# Fitting a helical minibinder to THEM4

An isoleucine on a β-strand offers a patch of bare hydrocarbon between two lysines. It belongs to the target, acyl-coenzyme A thioesterase THEM4, and a 91-residue minibinder lies against this site through its third and fourth helices.

Target sequence: MPKGLSPEDNWCFACGPANPIGLKLSFYEEGEKVKARFRVKPEHQGWPGLVHGGLLATLCDEAMAQWLWRRGFVAFTGELKVRFRRGVAVGEEVLVEAWLKERKGPLFLLAAQVLNAAGLPAVTAEGKFILKGHNP

Starting binder: SKEEEKLYREFAKNPESALRMIREQIELIERLRKEYPEYAWVLEIFIMILKEFEEMVKREFSERVLRSIFEVQMQNLKFLRDMVEKEERKR

Here is the predicted structure of the unmutated complex.
């Protein structure tokens, strides 16, 4: 179960199936990365026809958090740095992925990106996460 | 390591021992935050998490909770050692 919650108790905006306005991301592992596909719907718009940039940042943050969770780490987001490279259109399917760059004790530096339908980076991100504990 | 396991056994001896060791690490980090202001941002987060650990120990004194807390404290100490060594080489 994502984040150790039953489906009806997981209200996470990004991955929770119970959240009626949630993104419903479903992550999988491939090599050293976690990944999820996401199709942009009209209600995800910022500028007309384009996904809200903050939503793309949410994809990156969740992917990095999922990378940690799946490896047993409960961590607190300390810093998120996002660079917007290309717009993403309503109806487009993107791939978000995340991986570890470096670990310094309780501090994890992760990277993430959102690839557009053409396979080009729409967003690149880095996050600093601080270990809070371990999941069961 | 054998040294870490001995330290863990002292930490987990009773609630008072665990709380004392958490508070000692908070005090250490408070001093280091003042001495190394360029690291204040991350050290303030360490303190915040440690204060939550105090509340967790008060609510639940179980092997699972104690092991999780202890591991974070050991990782904190590793970071602090590396930070001090790095910064003292610059001076």
């Amino acid at each position: 179960m994502p984040k150790g919650l039953s489906p009806e108790d997981n209200w996470c905006f990004a991955c929770g199936p119970a959240n009626p306005i949630g993104l419903k991301l479903s992550f999988y592992e491939e090599g050293e990365k976690v990944k999820a596909r996401f199709r942009v719907k009209p209600e995800h718009q910022g500028w007309p026809g384009l996904v809200h940039g903050g939503l793309l940042a949410t994809l990156c943050d969740e992917a990095m958090a999922q990378w940690l969770w799946r490896r047993g780490f409960v961590a607190f987001t300390g810093e998120l740095k996002v660079r917007f490279r290309r717009g993403v259109a309503v109806g487009e399917e993107v791939l978000v992925e995340a991986w570890l760059k470096e670990r310094k004790g309780p501090l994890f530096l992760l990277a993430a990106q959102v690839l557009n339908a053409a396979g080009l980076p729409a967003v690149t991100a880095e996050g600093k996460f601080i270990l809070k504990g371990h999941n069961p | 390591s054998k040294e870490e396991e001995k330290l863990y056994r002292e930490f987990a001896k009773n609630p008072e021992s665990a709380l004392r060791m958490i508070r000692e690490q908070i005090e250490l980090i408070e001093r280091l935050r003042k001495e190394y202001p360029e690291y204040a941002w991350v050290l303030e987060i360490f303190i915040m998490i440690l204060k939550e650990f105090e509340e967790m120990v008060k609510r639940e004194f179980s092997e699972r909770v104690l092991r999780s807390i202890f591991e974070v404290q050991m990782q904190n100490l590793k970071f602090l050692r590396d930070m001090v060594e790095k910064e003292e080489r610059k001076r």

None of these binders has been made or assayed, so every structure and binding effect is a prediction. Each design makes one edit to the running best, which is initially the starting binder.

## Design 1: F46M

Is binding to the target enhanced by F46M?

Prediction: Yes, greatly enhanced. On binder helix 3, F46 rests against target P106 and I130. Methionine keeps only the P106 contact, while binder V72 gains one with target K132. A flexible side chain may let the helices settle where a rigid ring does not. F46M is carried forward.

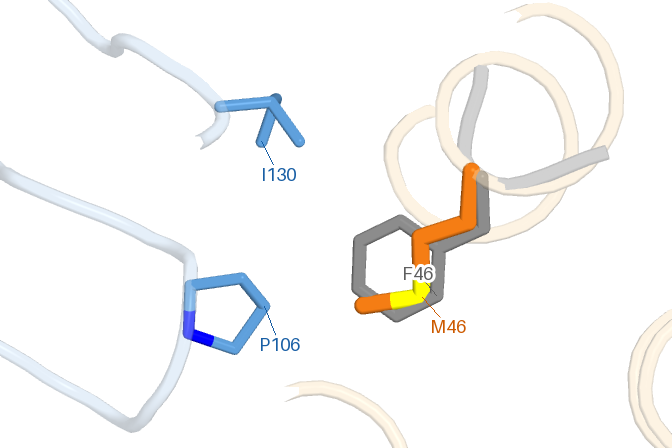
F46M beside target P106 and I130, with the old side chain in gray, the new one in orange and target residues in blue. The close-ups each come from a single predicted structure, whose polar contacts are dashed; the discussion ignores those that don't recur across predictions.

## Design 2: M48D

Is M48D a help, a hindrance, or neither for binding?

Prediction: A major hindrance. Binder M48, on helix 3, leans on target F76. Aspartate finds no lasting partner, and binder V42 loses touch with target I130. A short, charged side chain is probably a poor match for the nonpolar ring. M48 stays.

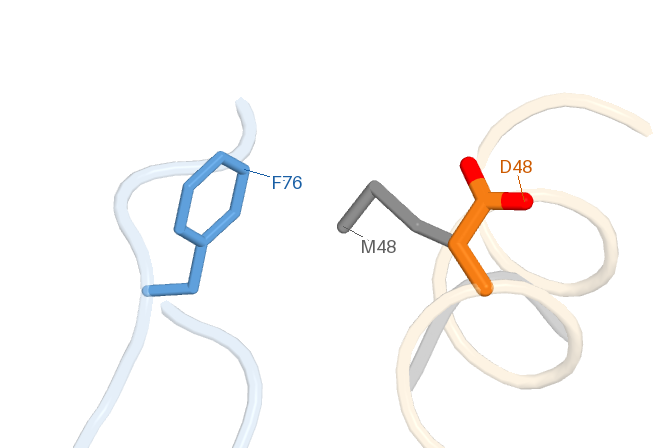
M48D beside target F76.

## Design 3: I49V

Claim: the I49V variant and the running best bind about equally. True or false?

Prediction: False; the variant binds far worse. Binder I49, on helix 3, touches target I130 and K132. Valine is just one carbon smaller, yet the binder can no longer be placed reliably. That carbon may fill important space, though so uncertain a structure cannot confirm it. I49 stays.

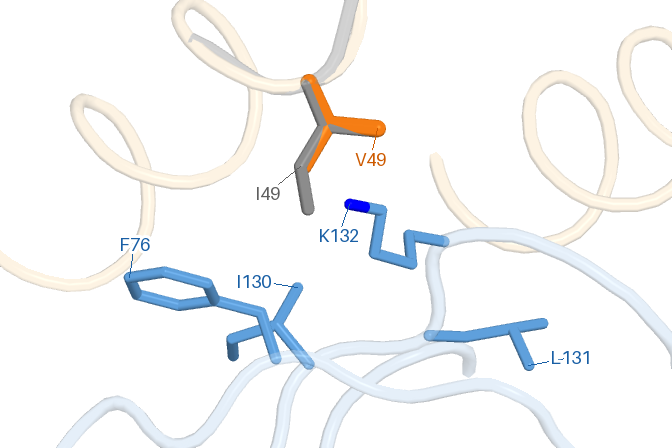
I49V, overlaid on the earlier design's pose, with target F76, I130, L131 and K132.

## Design 4: W41Y

Does W41Y enhance binding to the target?

Prediction: No, binding is sharply diminished. Binder W41, on helix 3, lies against target K128, and with tyrosine the arrangement of the complex becomes uncertain. Tryptophan can accommodate both the carbon chain and the charge of a lysine, a fit that tyrosine apparently does not reproduce here. W41 stays.

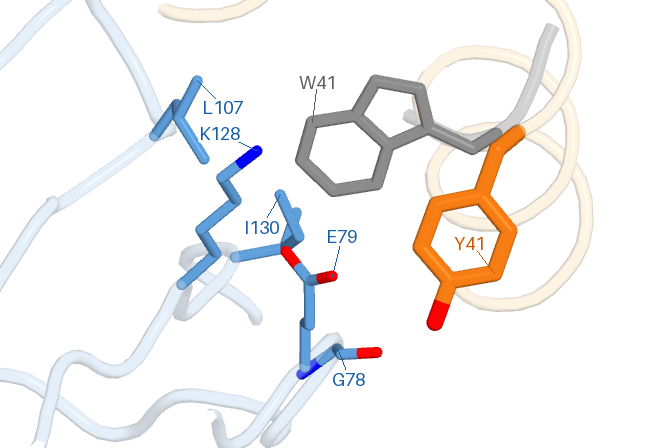
W41Y, overlaid on the earlier design's pose, near target L107, K128 and I130.

## Design 5: N76M

What is the verdict on N76M: a help, a hindrance, or neither?

Prediction: A severe hindrance. Binder N76, on helix 4, only grazes target P106, yet methionine leaves the binder without a dependable position on the target. So slight a contact does not explain the loss. N76 stays.

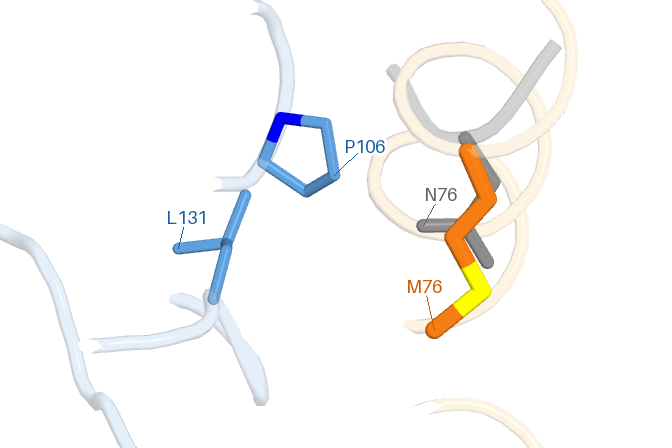
N76M beside target P106 and L131.

## Design 6: I45L

Claim: I45L leaves binding about where it is. True or false?

Prediction: False; the variant binds worse. On helix 3, binder I45 spans target F76 and I130. Leucine reaches only I130, and binder V42 loses its own contact with that residue. Since isoleucine and leucine are the same size, the position of the branch probably matters. I45 stays.

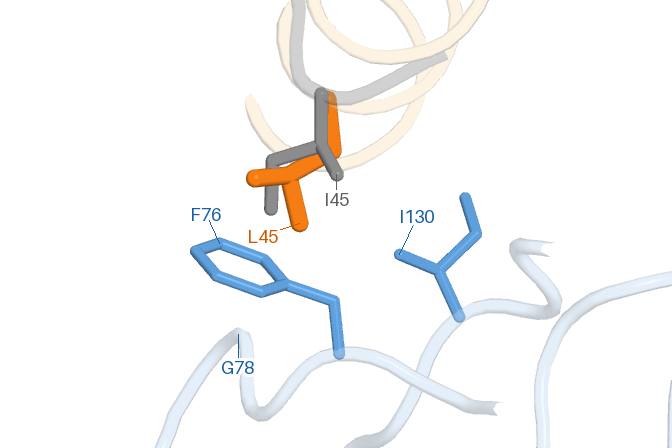
I45L with target F76, G78 and I130.

## Design 7: N76D

Is binding enhanced by N76D?

Prediction: No, greatly diminished. Aspartate nearly matches the shape of binder N76, which just brushes target P106, but no trustworthy complex emerges. With methionine also faring badly, the position may need a small, neutral, polar group for reasons the contacts do not reveal. N76 stays.

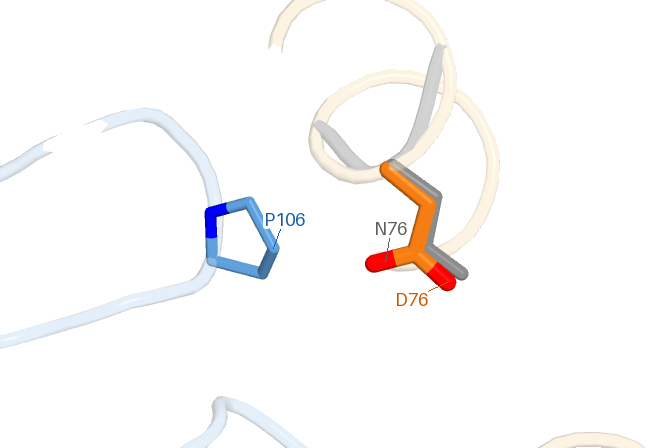
N76D, overlaid on the earlier design's pose, beside target P106.

## Design 8: F79P

Does F79P help binding, hinder it, or do neither?

Prediction: It hinders binding badly. Binder F79, on helix 4, nestles against target K104, P106 and L107, and with proline the binder's placement is unresolved. Proline removes the aromatic surface and lacks the backbone NH that a helix uses for hydrogen bonding, so either change could be responsible. F79 stays.

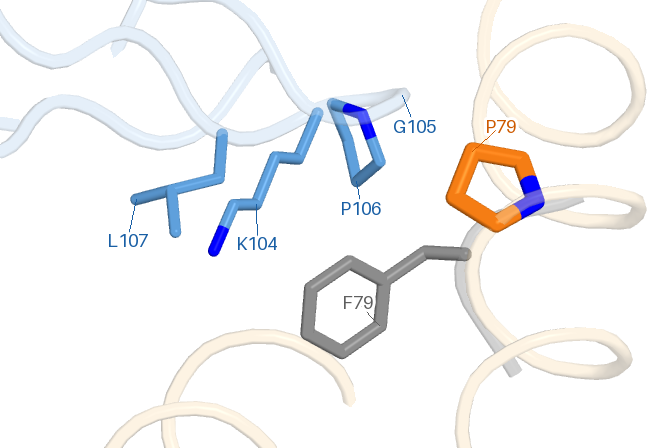
F79P, overlaid on the earlier design's pose, with target K104, G105, P106 and L107.

## Design 9: M48W

Claim: the M48W variant binds about as well as the running best. True or false?

Prediction: False; it binds far worse. Tryptophan meets target F76 as methionine does, but binder V72 parts from target K132. The bulky ring may shift the binder on the site. Together with M48D, this suggests a need for a side chain both nonpolar and slender. M48 stays.

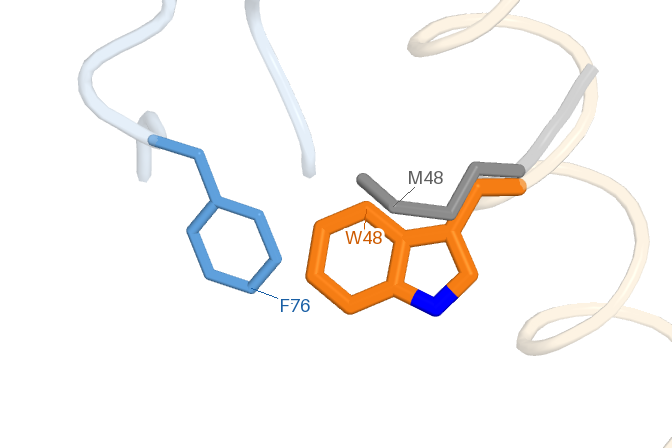
M48W beside target F76.

## Design 10: I49M

Does I49M enhance binding?

Prediction: No, binding is greatly diminished. Binder I49 sits against target I130 and K132, whereas methionine yields no well-defined binding arrangement. Valine and methionine are both hydrophobic, so isoleucine's particular shape seems to count. I49 stays.

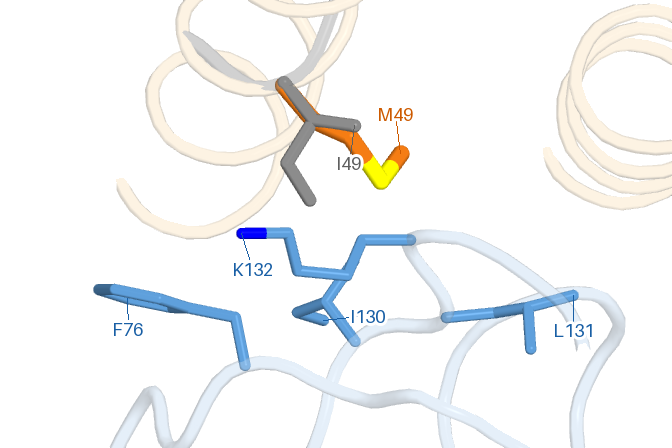
I49M, overlaid on the earlier design's pose, with target F76, I130, L131 and K132.

## Design 11: M46Y

How would you judge M46Y: a help, a hindrance, or neither?

Prediction: A large hindrance. Binder M46 touches target P106, while the tyrosine variant cannot be positioned with any assurance. Both phenylalanine and tyrosine trail methionine by a wide margin, which suggests that an aromatic ring fits poorly here. M46 stays.

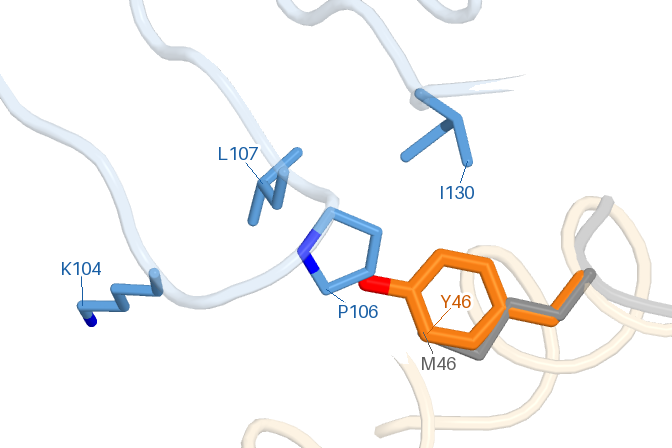
M46Y, overlaid on the earlier design's pose, with target K104, P106, L107 and I130.

## Design 12: V42I

Claim: the V42I variant and the running best bind about equally. True or false?

Prediction: False; the variant binds better. Binder V42, on helix 3, contacts target I130, and isoleucine keeps that contact while extending to target L107. Binder Q75 loses a hydrogen bond to target R103, but the added nonpolar packing appears to outweigh it. The running best now carries V42I+F46M.

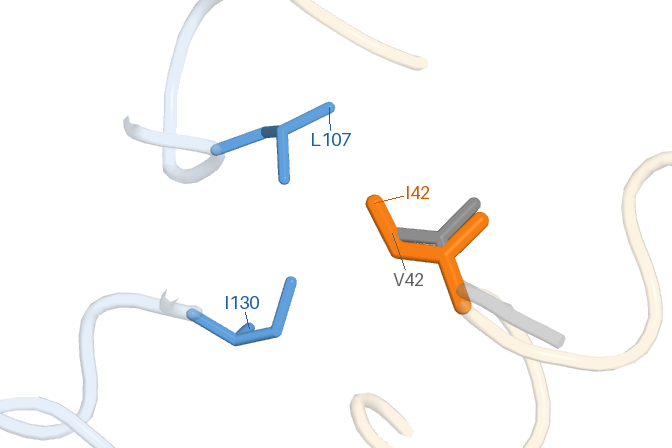
V42I with target L107 and I130.

## Design 13: F53H

Is binding to the target enhanced by F53H?

Prediction: Yes, enhanced. Binder F53, on helix 3, rests on target K132. Histidine instead forms a hydrogen bond to that lysine's backbone. Its ring nitrogens offer a polar interaction that phenylalanine cannot, the likely source of the gain. The running best becomes V42I+F46M+F53H.

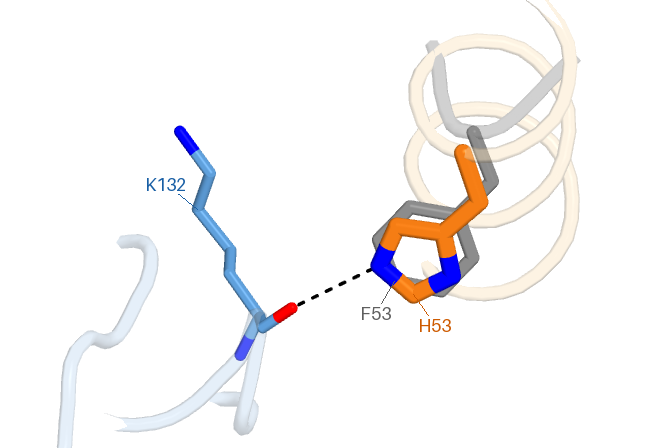
F53H beside target K132.

## Design 14: Q75V

Is Q75V a help, a hindrance, or neither?

Prediction: Neither, really. At this helix 4 position, glutamine and valine both touch target G105, P106 and L131. Binder W41 gains contact with target L107, and binder E71 gains a hydrogen bond to target H134. Meanwhile, binder M46 leaves target P106 and binder F79 leaves target K104. These shifts may cancel out. Q75 stays.

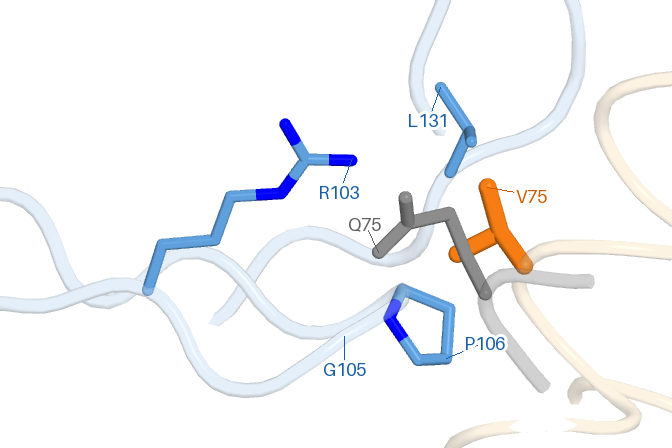
Q75V with target R103, G105, P106 and L131.

## Design 15: S68N

Claim: S68N makes little difference to binding. True or false?

Prediction: True; the two designs bind about equally. Binder S68, on helix 4, hydrogen-bonds to the backbone of target H134. Asparagine preserves this bond and adds packing against target G133 and H134, which seems to contribute little. S68 stays.

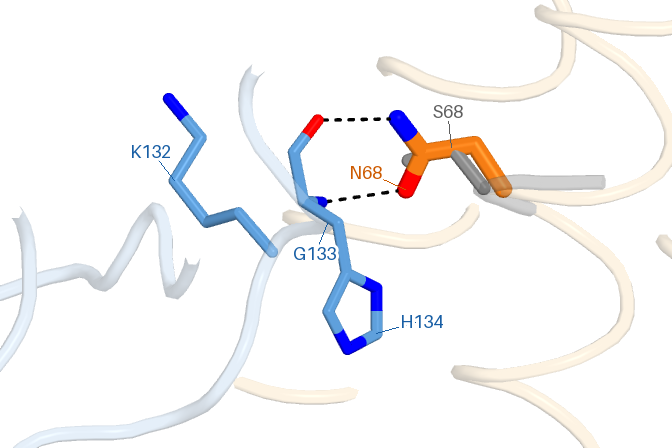
S68N with target K132, G133 and H134.

## Design 16: I49V

Does I49V enhance binding now that V42I and F53H are present?

Prediction: No, binding is again greatly diminished. This time the modelled contacts can be read. Valine keeps target K132 but trades target I130 for F76, and binder V72 loses target K132. The shorter side chain apparently seats the binder less well. I49 stays.

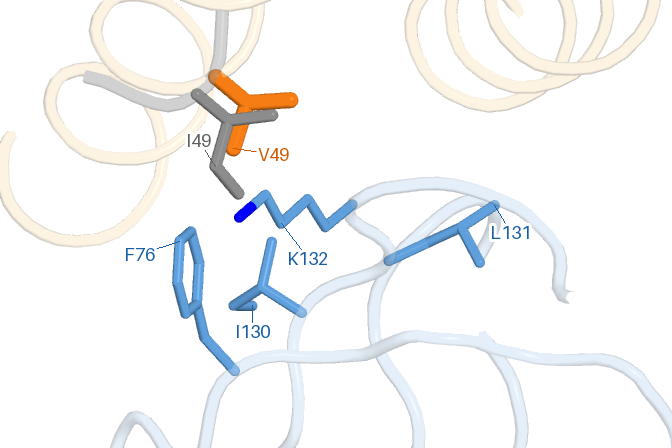
I49V with target F76, I130, L131 and K132.

## Design 17: W41D

What is the verdict on W41D: a help, a hindrance, or neither?

Prediction: A hindrance. Aspartate could in principle pair with target K128, but it makes no persistent target contact, and tryptophan's packing against that lysine is lost. As with W41Y, the fit of the indole ring seems hard to replace. W41 stays.

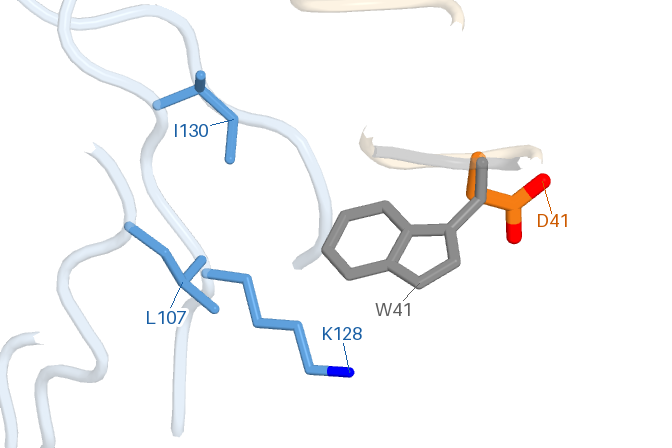
W41D with target L107, K128 and I130.

## The best design

The best design overall carries V42I+F46M+F53H. It is predicted to bind far better than the starting binder, and its interface is modelled with confidence.

Final sequence: SKEEEKLYREFAKNPESALRMIREQIELIERLRKEYPEYAWILEIMIMILKEHEEMVKREFSERVLRSIFEVQMQNLKFLRDMVEKEERKR

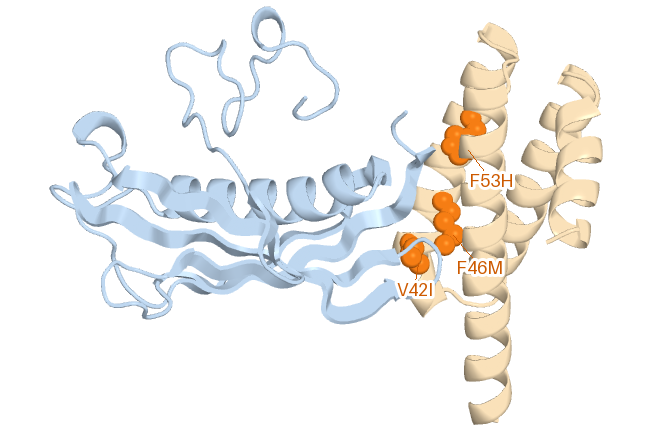
The whole final complex, with the target in pale blue, the binder in pale orange and the side chains changed by V42I+F46M+F53H as orange spheres.

## What this target wants from a binder

The predictions favor a closely fitted nonpolar face on helix 3. Isoleucines at binder positions 42, 45 and 49 gather on target I130 and also reach target L107, F76 and K132, respectively. Flexible methionines at 46 and 48 suit target P106 and F76, and tryptophan at 41 suits target K128. At position 53, histidine is preferred to phenylalanine, probably for its hydrogen bond to the backbone of target K132. Binder E52 forms a salt bridge with the same lysine, though no edit tests its worth.

On helix 4, the predictions favor keeping F79 against the turn around target P106, and keeping N76 despite its faint contact. There is more latitude at 68, where serine or asparagine serves, and at 75, where glutamine or valine does. Binder E71 and V72 also touch the target but remain untested.

The predictions argue against large aromatic rings at binder positions 46 and 48, aspartate at 41, 48 or 76, methionine at 76 and proline at 79. Even the conservative edits W41Y, I45L, I49V and I49M weaken predicted binding, so a side chain on this face appears to need a matching shape as well as matching chemistry.